Mutating an antibody Fv against an acyl carrier protein

The target is an acyl carrier protein from Actinomycetes, or possibly one domain of it. The site spans helical surface and adjoining loops, mixing hydrophobic and acidic side chains.

Target sequence: MEAQVRTILREHSGLGNAVRAIGIHDSLWLMGMTSAASVEVMLALESTFGFEFPDSELRHATFASIFSIVRSVRDLTGSVAR

Starting Fv: VH: EVQLQQSGPVLVKPGASVKISCKASGYDIILARHHWVRQSNGKSLEWIGRIFPLAGTISYKHNFKDKASLTVDKSSSTAYMELHSLTSEDSAVYYCARLRENYWGQGTTLTVSS VL: QAVVTQESALTTSPGETVTLTCRSSTGDAAALHFLNWVQEKPDHLFTGLIAGATNRMPGVPARFSGSLIGDKAALTITGAQTEDEAIYFCALLQNPSYVFGGGTKLTVL

Predicted structure:
Amino acid sequence: MEAQVRTILREHSGLGNAVRAIGIHDSLWLMGMTSAASVEVMLALESTFGFEFPDSELRHATFASIFSIVRSVRDLTGSVAR
Amino acid sequence: EVQLQQSGPVLVKPGASVKISCKASGYDIILARHHWVRQSNGKSLEWIGRIFPLAGTISYKHNFKDKASLTVDKSSSTAYMELHSLTSEDSAVYYCARLRENYWGQGTTLTVSS
Amino acid sequence: QAVVTQESALTTSPGETVTLTCRSSTGDAAALHFLNWVQEKPDHLFTGLIAGATNRMPGVPARFSGSLIGDKAALTITGAQTEDEAIYFCALLQNPSYVFGGGTKLTVL
């Protein structure tokens, strides 16, 4: 899952290849991901993993890091590694 | 509490257009996906389309893309579906819904009668 | 495009436990995690019961529960009541759309 999330971020976050060097807990917002880019990331996550974010998950904290994205996607898709 | 309040029943002639409203309360309409569904003859449910204002996207089932037009008005917190070129086959109960969250409007009965 | 299959009708009695099932034609068990259950009562009144396969909606009686059993989603009514006589639909996410089952008519005698 992390590798797919990194691919989505590389393609949609506006951060490009810098994603390669981003630690799992590093702030994507401080790295320069915009609100508009985060919507593109959200849509790509939904398409890739076959789910929809509820509106309660459409908040700054959800997209703050690779870790928070992976946790949210795992929780919403019912992945076993919970 | 989440509520979706739809406009009242409509009787129109073939060829007319109608605009059905869905007033949102208890949530931010910009963050929500509003789906539209119809139930014909009291049996089958048919998905029509979805509008998602945050992403700026609208999706339609293929057979509805020339029949339905979806909009949202943030200032009134209201979602709309306009139906065009109505025929008797469009007579149904129409629902707005937040399907992921499983909240449903009360339905709007549309009767298209010659 | 998935086809969602439900029992057409079931009959139960007050106090009995009844289970309704929902299956997707794709057989994709992971997709069932997004399946919803909806109750239709007379005159076309729809009430969401279960979201995301297992999550009971606010205000829904505790006798309703959702689960996943093998390749099926299940709605279980533990101690059915006469007011539970209704049509029950399942709705499956097929982003951006939803696919509905044909509905199960539950009779409580």
């Amino acid at each position: 899952m992390e590798a797919q999330v990194r691919t989505i971020l590389r393609e949609h976050s506006g951060l490009g290849n810098a994603v390669r060097a981003i630690g799992i807990h590093d702030s994507l917002w401080l790295m320069g991901m915009t609100s508009a880019a985060s919507v593109e990331v959200m849509l790509a996550l939904e398409s890739t993993f076959g789910f929809e974010f509820p509106d309660s998950e459409l908040r700054h904290a959800t997209f703050a890091s690779i870790f928070s994205i992976v946790r949210s996607v795992r929780d919403l898709t019912g992945s076993v590694a919970r | 509490e989440v509520q979706l309040q739809q406009s009242g029943p409509v009787l129109v002639k073939p060829g007319a257009s109608v605009k059905i409203s869905c007033k949102a309360s208890g949530y931010d309409i910009i963050l929500a996906r509003h789906h539209w569904v119809r139930q014909s003859n009291g049996k089958s449910l048919e998905w029509i389309g979805r509008i998602f204002p945050l992403a700026g996207t609208i999706s339609y089932k293929h057979n509805f893309k020339d029949k339905a037009s979806l909009t949202v008005d943030k200032s009134s917190s209201t979602a709309y579906m306009e139906l065009h070129s109505l025929t008797s086959e469009d007579s149904a109960v129409y629902y707005c819904a937040r399907l992921r969250e499983n909240y449903w409007g009360q339905g709007t009965t549309l009767t298209v009668s010659s | 495009q998935a086809v969602v299959t439900q029992e057409s009708a079931l009959t139960t009695s007050p106090g009995e436990t009844v289970t309704l099932t929902c299956r997707s034609s794709t057989g994709d068990a992971a997709a069932l995690h997004f399946l919803n259950w909806v109750q239709e009562k007379p005159d076309h009144l729809f009430t969401g019961l279960i979201a995301g396969a297992t999550n009971r909606m606010p205000g829904v009686p505790a006798r309703f529960s959702g689960s996943l059993i093998g390749d099926k989603a299940a709605l279980t009514i533990t101690g059915a009541q006469t007011e539970d006589e209704a049509i029950y639909f399942c709705a499956l996410l097929q982003n951006p759309s939803y696919v509905f089952g044909g509905g199960t008519k539950l009779t409580v005698l």

Numbering is sequential along each chain. All structures and binding effects here are computed, not measured.

At the start, heavy Arg33, Arg50 and Arg98 form salt bridges with target Glu46, Glu52 and Asp55, respectively. Heavy CDR2 covers target Val39, Met42, Leu43 and Leu58, while the light chain gathers around target Phe51. Each design is built on the best so far, the incumbent, and compared with it.

Swapping in heavy R98F/light F34L is predicted to leave binding about the same. Heavy CDR3 gives up its salt bridge to target Asp55, and Leu34 in light CDR1 keeps target Phe51 but loses Thr77. New packing by heavy Tyr27 on target Asp55 and heavy Leu31 on target Leu58 may compensate. The starting Fv remains the incumbent.

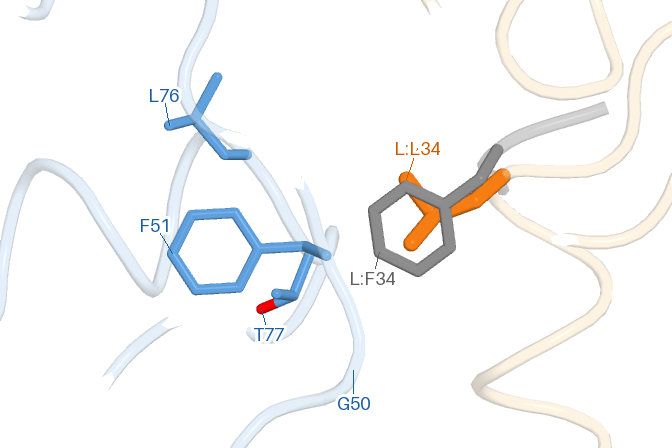
Light F34L near target Phe51 and Thr77, with the old side chain gray, the new one orange and target residues blue. These views use one predicted model apiece and draw its polar contacts as dashes; the discussion ignores those that don't recur across predictions.

Predicted affinity after light A53L/N95L improves. Position 95 in CDR3 trades a hydrogen bond to the target's Phe51 backbone for packing against Gly50, Phe51 and Glu52. Position 53 in CDR2 makes no consistent contact before or after, so Leu95 is the likelier contributor, though neither is tested alone. Both mutations carry forward.

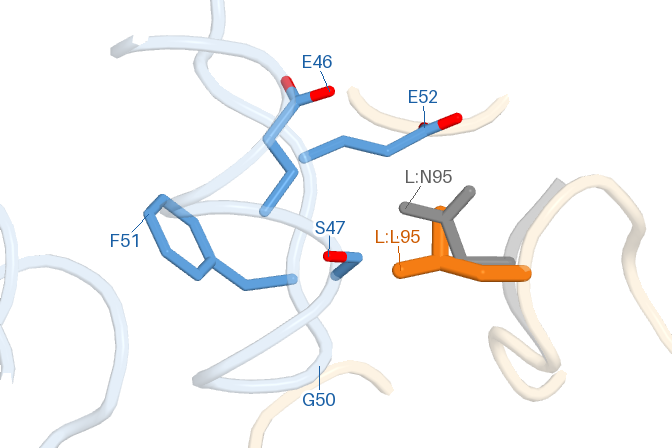
Light N95L beside target Gly50, Phe51 and Glu52.

What heavy R33E/R100H produces is far weaker predicted binding, with no reliable placement of the Fv. In the incumbent, Arg33 in CDR1 pairs with target Glu46 and Glu52, and Arg100 in CDR3 hydrogen-bonds to the Glu52 backbone. Putting an acid among those acids plausibly causes repulsion, but both arginines go at once. The incumbent stays.

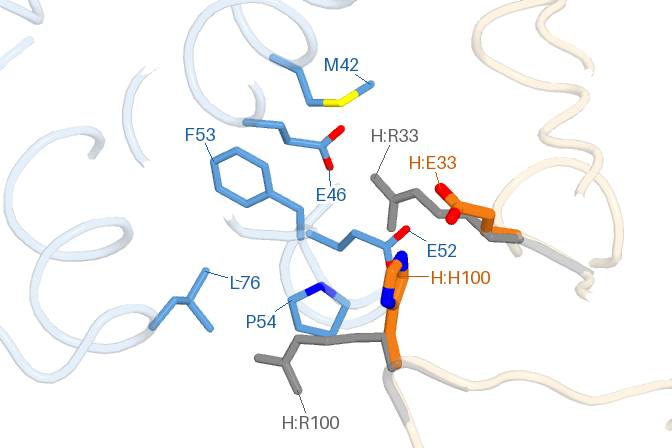
Heavy R33E/R100H overlaid on the earlier pose, near target Glu46, Glu52 and Phe53.

When light F34V enters the incumbent alone, predicted binding improves. The phenylalanine packs on target Phe51 and Thr77, whereas valine only grazes Gly50, Phe51 and Leu76, and light Leu95 loses Phe51 as well. The contacts don't explain the gain, though a smaller side chain might relieve crowding. This becomes the incumbent.

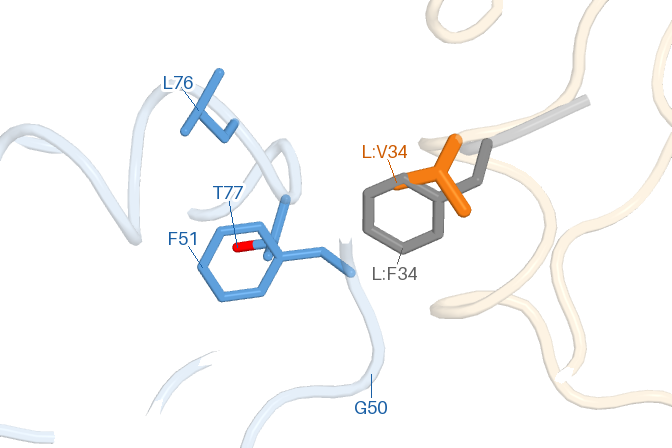
Light F34V near target Gly50, Phe51, Leu76 and Thr77.

With heavy L54Q/E101D, predicted binding weakens sharply. Gln54 in CDR2 still meets target Val39, and Asp101 in CDR3 keeps the glutamate's packing on target Pro54, its bond to the Asp55 backbone and its like-charge proximity to Asp55. Heavy Phe52 loses target Leu58. A polar amide may suit Val39 poorly, but so little contact change hardly explains the drop. Neither mutation is kept.

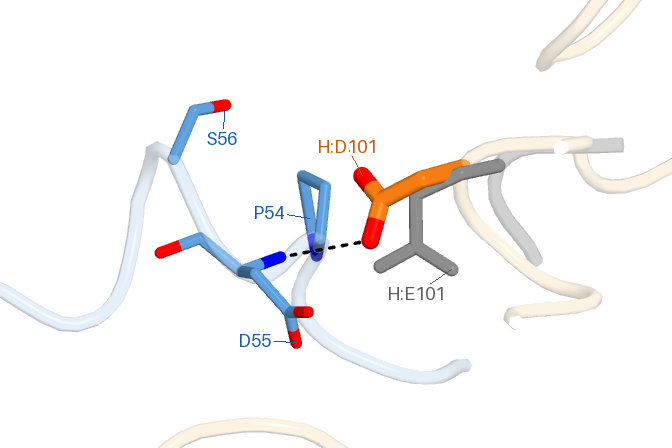
Heavy E101D beside target Pro54, Asp55 and Ser56.

Heavy R33K/R100Y is expected to weaken binding greatly. Lys33 keeps the salt bridge to target Glu46 but loses the one to Glu52. Tyr100 packs on target Phe51 and Glu52 and bonds to the Leu76 backbone in place of Glu52's. Light Tyr98 also loses its hydrogen bond to Glu52, so the polar network around that acid thins, a possible cause. The incumbent holds.

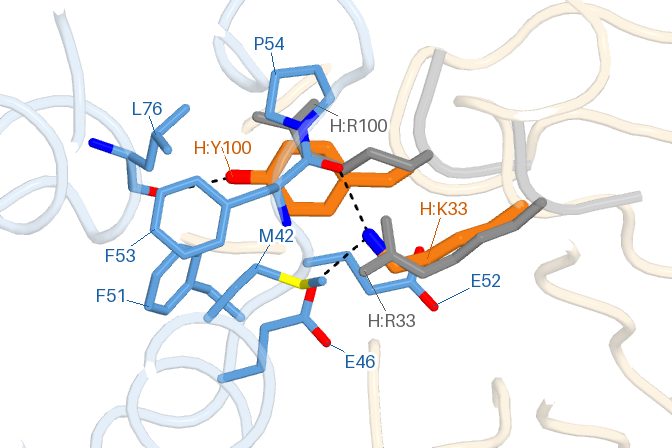
Heavy R33K/R100Y among target Glu46, Phe51, Glu52 and Leu76.

Swapping in heavy A55Y/light Y98F is predicted to give a much weaker binder, and no dependable complex emerges. Ala55 in heavy CDR2 sits against target Leu43, where tyrosine may not fit. In light CDR3, phenylalanine lacks the hydroxyl that bonds to target Glu52. Either could be responsible, and both are dropped.

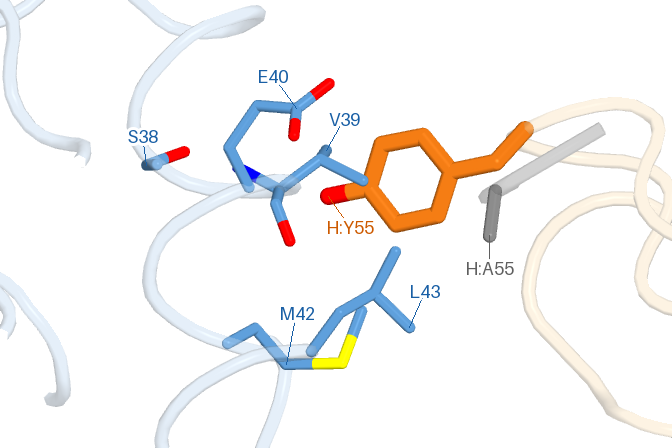
Heavy A55Y overlaid on the earlier pose, near target Val39, Met42 and Leu43.

Predicted affinity after heavy L54V/light P96R is greatly reduced. The Fv binds in a different pose, with heavy position 54 moving from target Val39 to Gly50. Light CDR3's Pro96 only brushes target Glu52, while Arg96 bridges Glu46 and Glu52 and bonds to the Phe53 backbone. That is heavy Arg33's role in the incumbent, so these attractive contacts probably replace an arrangement instead of adding to it. The design is set aside.

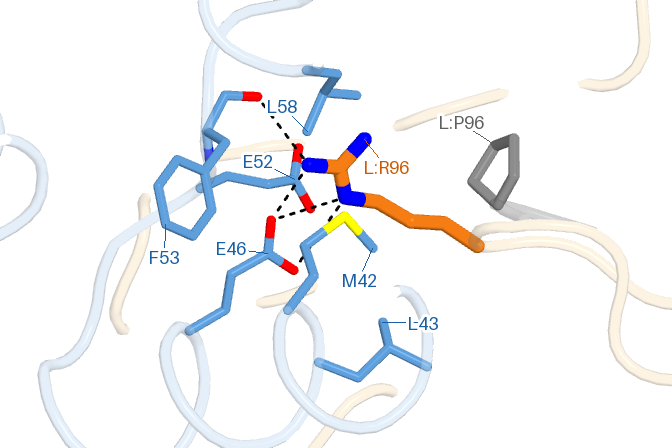
Light P96R near target Met42, Glu46, Glu52 and Phe53, with the old binder overlaid on the new pose.

What heavy F52W/light H33R produces is much weaker predicted binding. Phe52 in heavy CDR2 lies on target Met42 and Leu58, while tryptophan keeps Met42 but exchanges Leu58 for Leu43 and Glu46. In light CDR1, arginine touches target Thr77 and Gly78 just as histidine does. The larger ring may fit the patch less well, though the mutations aren't separated. The incumbent is unchanged.

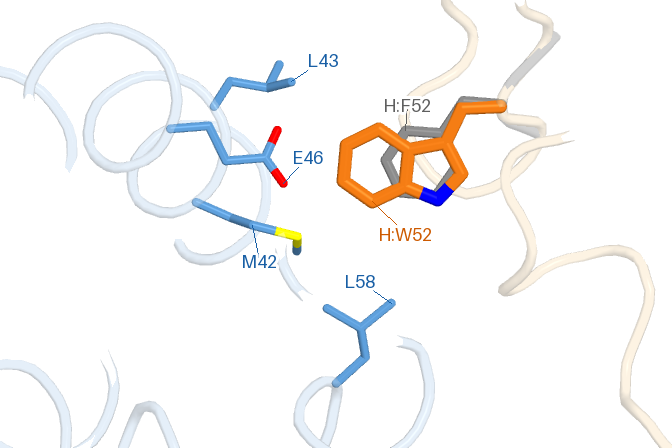
Heavy F52W among target Met42, Leu43, Glu46 and Leu58.

When light A29I/Y98R is introduced, predicted binding improves. Position 98 goes from a hydrogen bond to a salt bridge with target Glu52, and position 29 in CDR1 has no lasting contact either way. Light His33 gains target Phe51 and a bond to the Gly50 backbone while leaving Gly78, and heavy Glu101 loses its bond to the target's Asp55 backbone. Charge pairing is the natural explanation, although it isn't isolated. Both mutations join the incumbent.

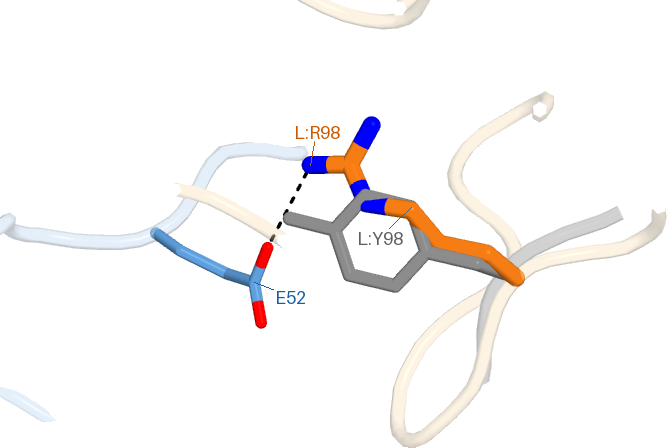
Light Y98R beside target Glu52.

With light L93M, predicted binding falls steeply. Both side chains at this CDR3 position pack on target Phe51 and Glu52, and light Leu95 even regains Phe51. The contacts offer no explanation, but leucine's branched shape may fit better than a flexible methionine. Leu93 stays.

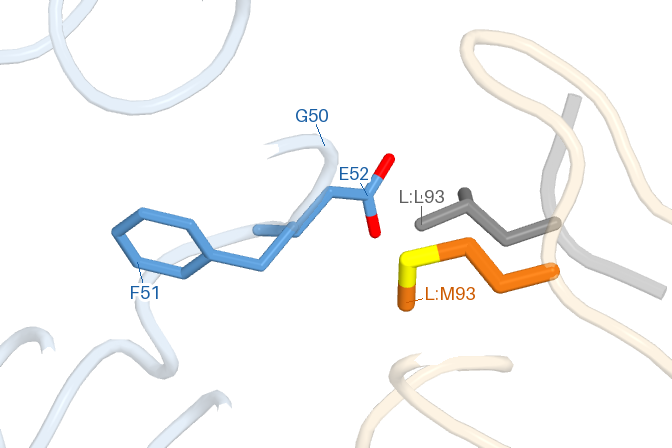
Light L93M near target Gly50, Phe51 and Glu52.

Heavy R33F is expected to weaken binding severely, leaving the Fv without a trustworthy pose. Phenylalanine can supply neither the salt bridge to target Glu46 nor the side-chain hydrogen bond to the Phe53 backbone. As a single mutation, this shows that the model depends on Arg33, which is retained.

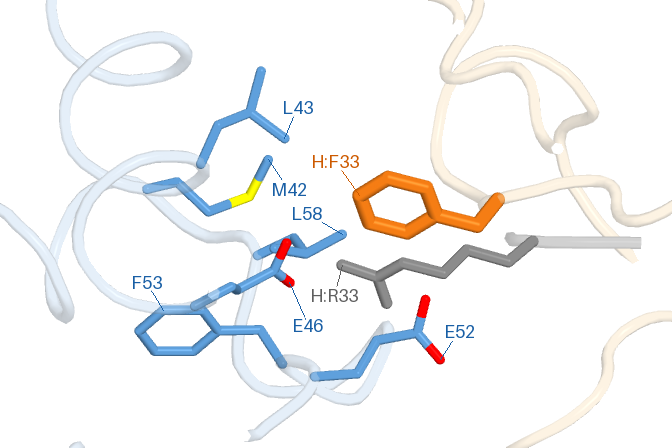
Heavy R33F near target Met42, Glu46, Glu52 and Phe53.

Swapping in heavy R33Q/light L95F is predicted to leave a far weaker binder, again with no settled complex. Glutamine can hydrogen-bond but has no charge to offer target Glu46, and phenylalanine adds bulk where Leu95 rests on target Glu52. Losing the arginine could be enough, so this says little about Phe95. The incumbent stands.

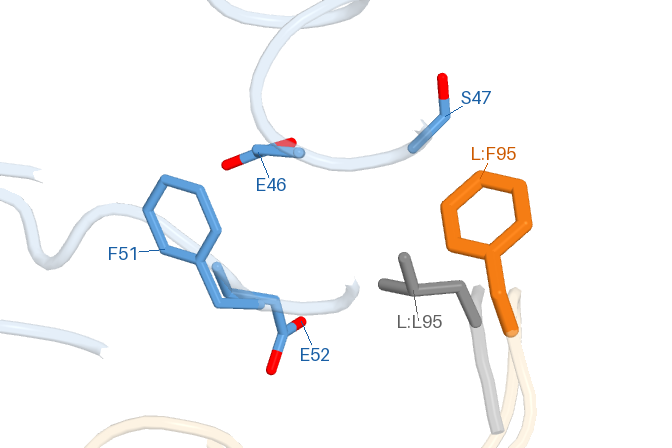
Light L95F overlaid on the earlier pose, near target Glu46, Phe51 and Glu52.

Predicted affinity after heavy L54M is reduced. Methionine packs on target Leu58 instead of Val39, and light Leu53 picks up target Val80. These contacts apparently don't make up for leucine's fit against Val39, so Leu54 is kept.

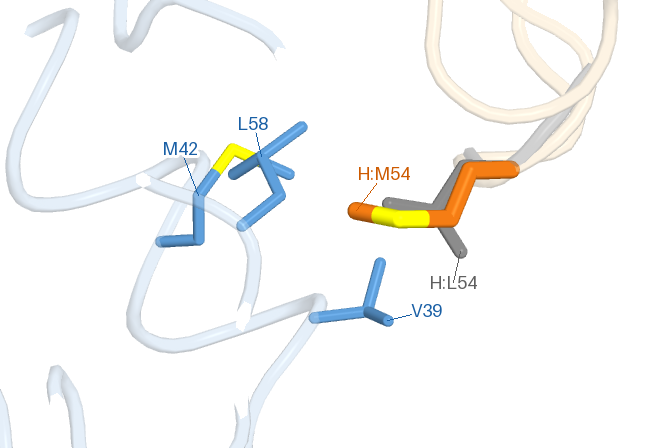
Heavy L54M near target Val39, Met42 and Leu58.

What heavy Y27H/E101M produces is far weaker predicted binding, in an altered pose. Position 27 in CDR1 goes from skimming target Asp55 to skimming Gly50. Met101 has no stable contact, whereas the glutamate packs on target Pro54. Removing the like charge near Asp55 looks sensible on paper but brings no net benefit in this pair, which is discarded.

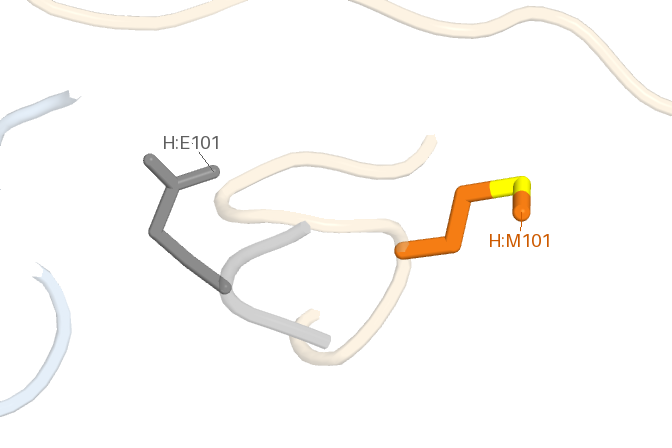
Heavy E101M, with the old binder overlaid on the new pose and no target residue close enough to draw.

When heavy F52L/E101A is introduced, predicted binding declines sharply and the model cannot place the Fv with confidence. Both side chains shrink, presumably weakening the packing of position 52 on target Met42 and Leu58 and of position 101 on target Pro54. The blame can't be divided, and the incumbent remains.

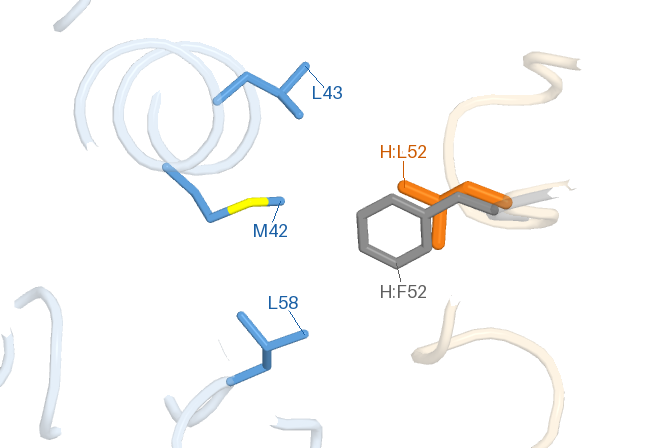
Heavy F52L overlaid on the earlier pose, near target Met42, Leu43 and Leu58.

With heavy E101I/light H33W, predicted binding weakens drastically, with no credible pose. Isoleucine replaces the acid beside target Pro54. Tryptophan may be too large where light His33 bonds to the target's Gly50 backbone and touches Phe51 and Thr77. Neither mutation is adopted.

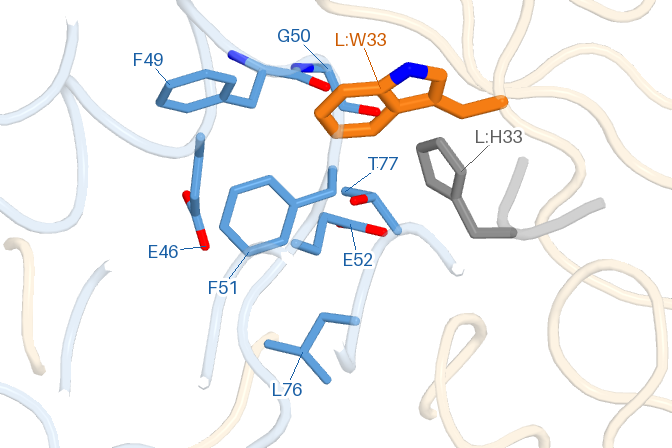
Light H33W overlaid on the earlier pose, near target Gly50, Phe51 and Thr77.

Heavy R33H/light L93P is expected to weaken binding greatly, and the pose is uncertain. Histidine is shorter than arginine and mostly uncharged, a poor partner for target Glu46. Proline removes the leucine lying on target Phe51 and Glu52 and may distort light CDR3. The incumbent is kept.

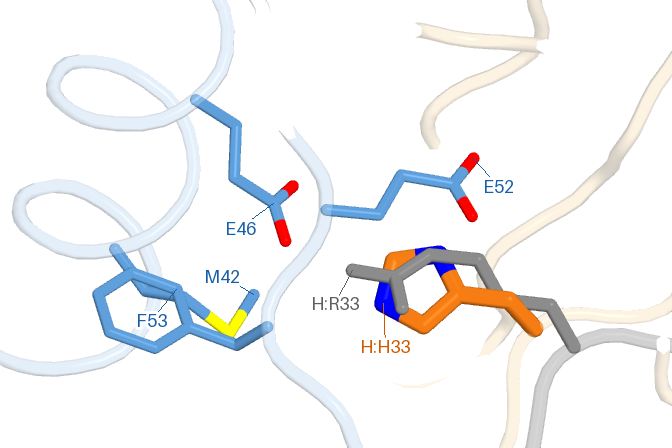
Heavy R33H near target Met42, Glu46, Glu52 and Phe53.

The best design overall carries light A29I/F34V/A53L/N95L/Y98R with an unchanged heavy chain. It is predicted to bind far better than the start, with a confidently modelled interface in which light Leu53 now touches target Gly78.

Final Fv: VH: EVQLQQSGPVLVKPGASVKISCKASGYDIILARHHWVRQSNGKSLEWIGRIFPLAGTISYKHNFKDKASLTVDKSSSTAYMELHSLTSEDSAVYYCARLRENYWGQGTTLTVSS VL: QAVVTQESALTTSPGETVTLTCRSSTGDIAALHVLNWVQEKPDHLFTGLIAGLTNRMPGVPARFSGSLIGDKAALTITGAQTEDEAIYFCALLQLPSRVFGGGTKLTVL

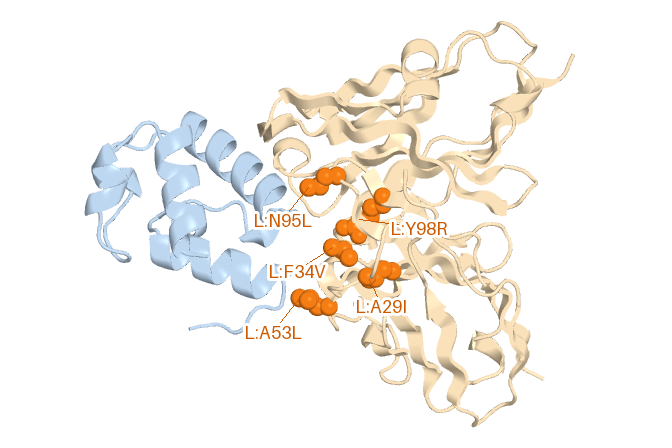
The whole final complex, with the target pale blue, the binder pale orange and side chains that differ from the start as orange spheres.

The predictions favor positive charge and hydrogen-bond donors at the target's acidic center. Heavy Arg33 serves target Glu46 and the Phe53 backbone, while light Arg98 and heavy Arg100 engage target Glu52 through its side chain and backbone, respectively. Heavy Arg98 pairs with target Asp55 but looks more negotiable.

Around that center, they favor closely fitting hydrophobic side chains: heavy Phe52 on target Met42 and Leu58, heavy Leu54 on Val39, heavy Ala55 on Leu43, and light Leu93 and Leu95 along Phe51 and Glu52. Nearby, valine beats phenylalanine at light 34, and light His33 meets the target's Gly50 backbone.

They argue against replacing heavy Arg33, putting methionine at light 93 or heavy 54, and accepting new salt bridges at the cost of the pose. Heavy Glu101 also seems best left alone despite neighboring target Asp55, since every design that changes it fares far worse in the model, although always alongside a second mutation.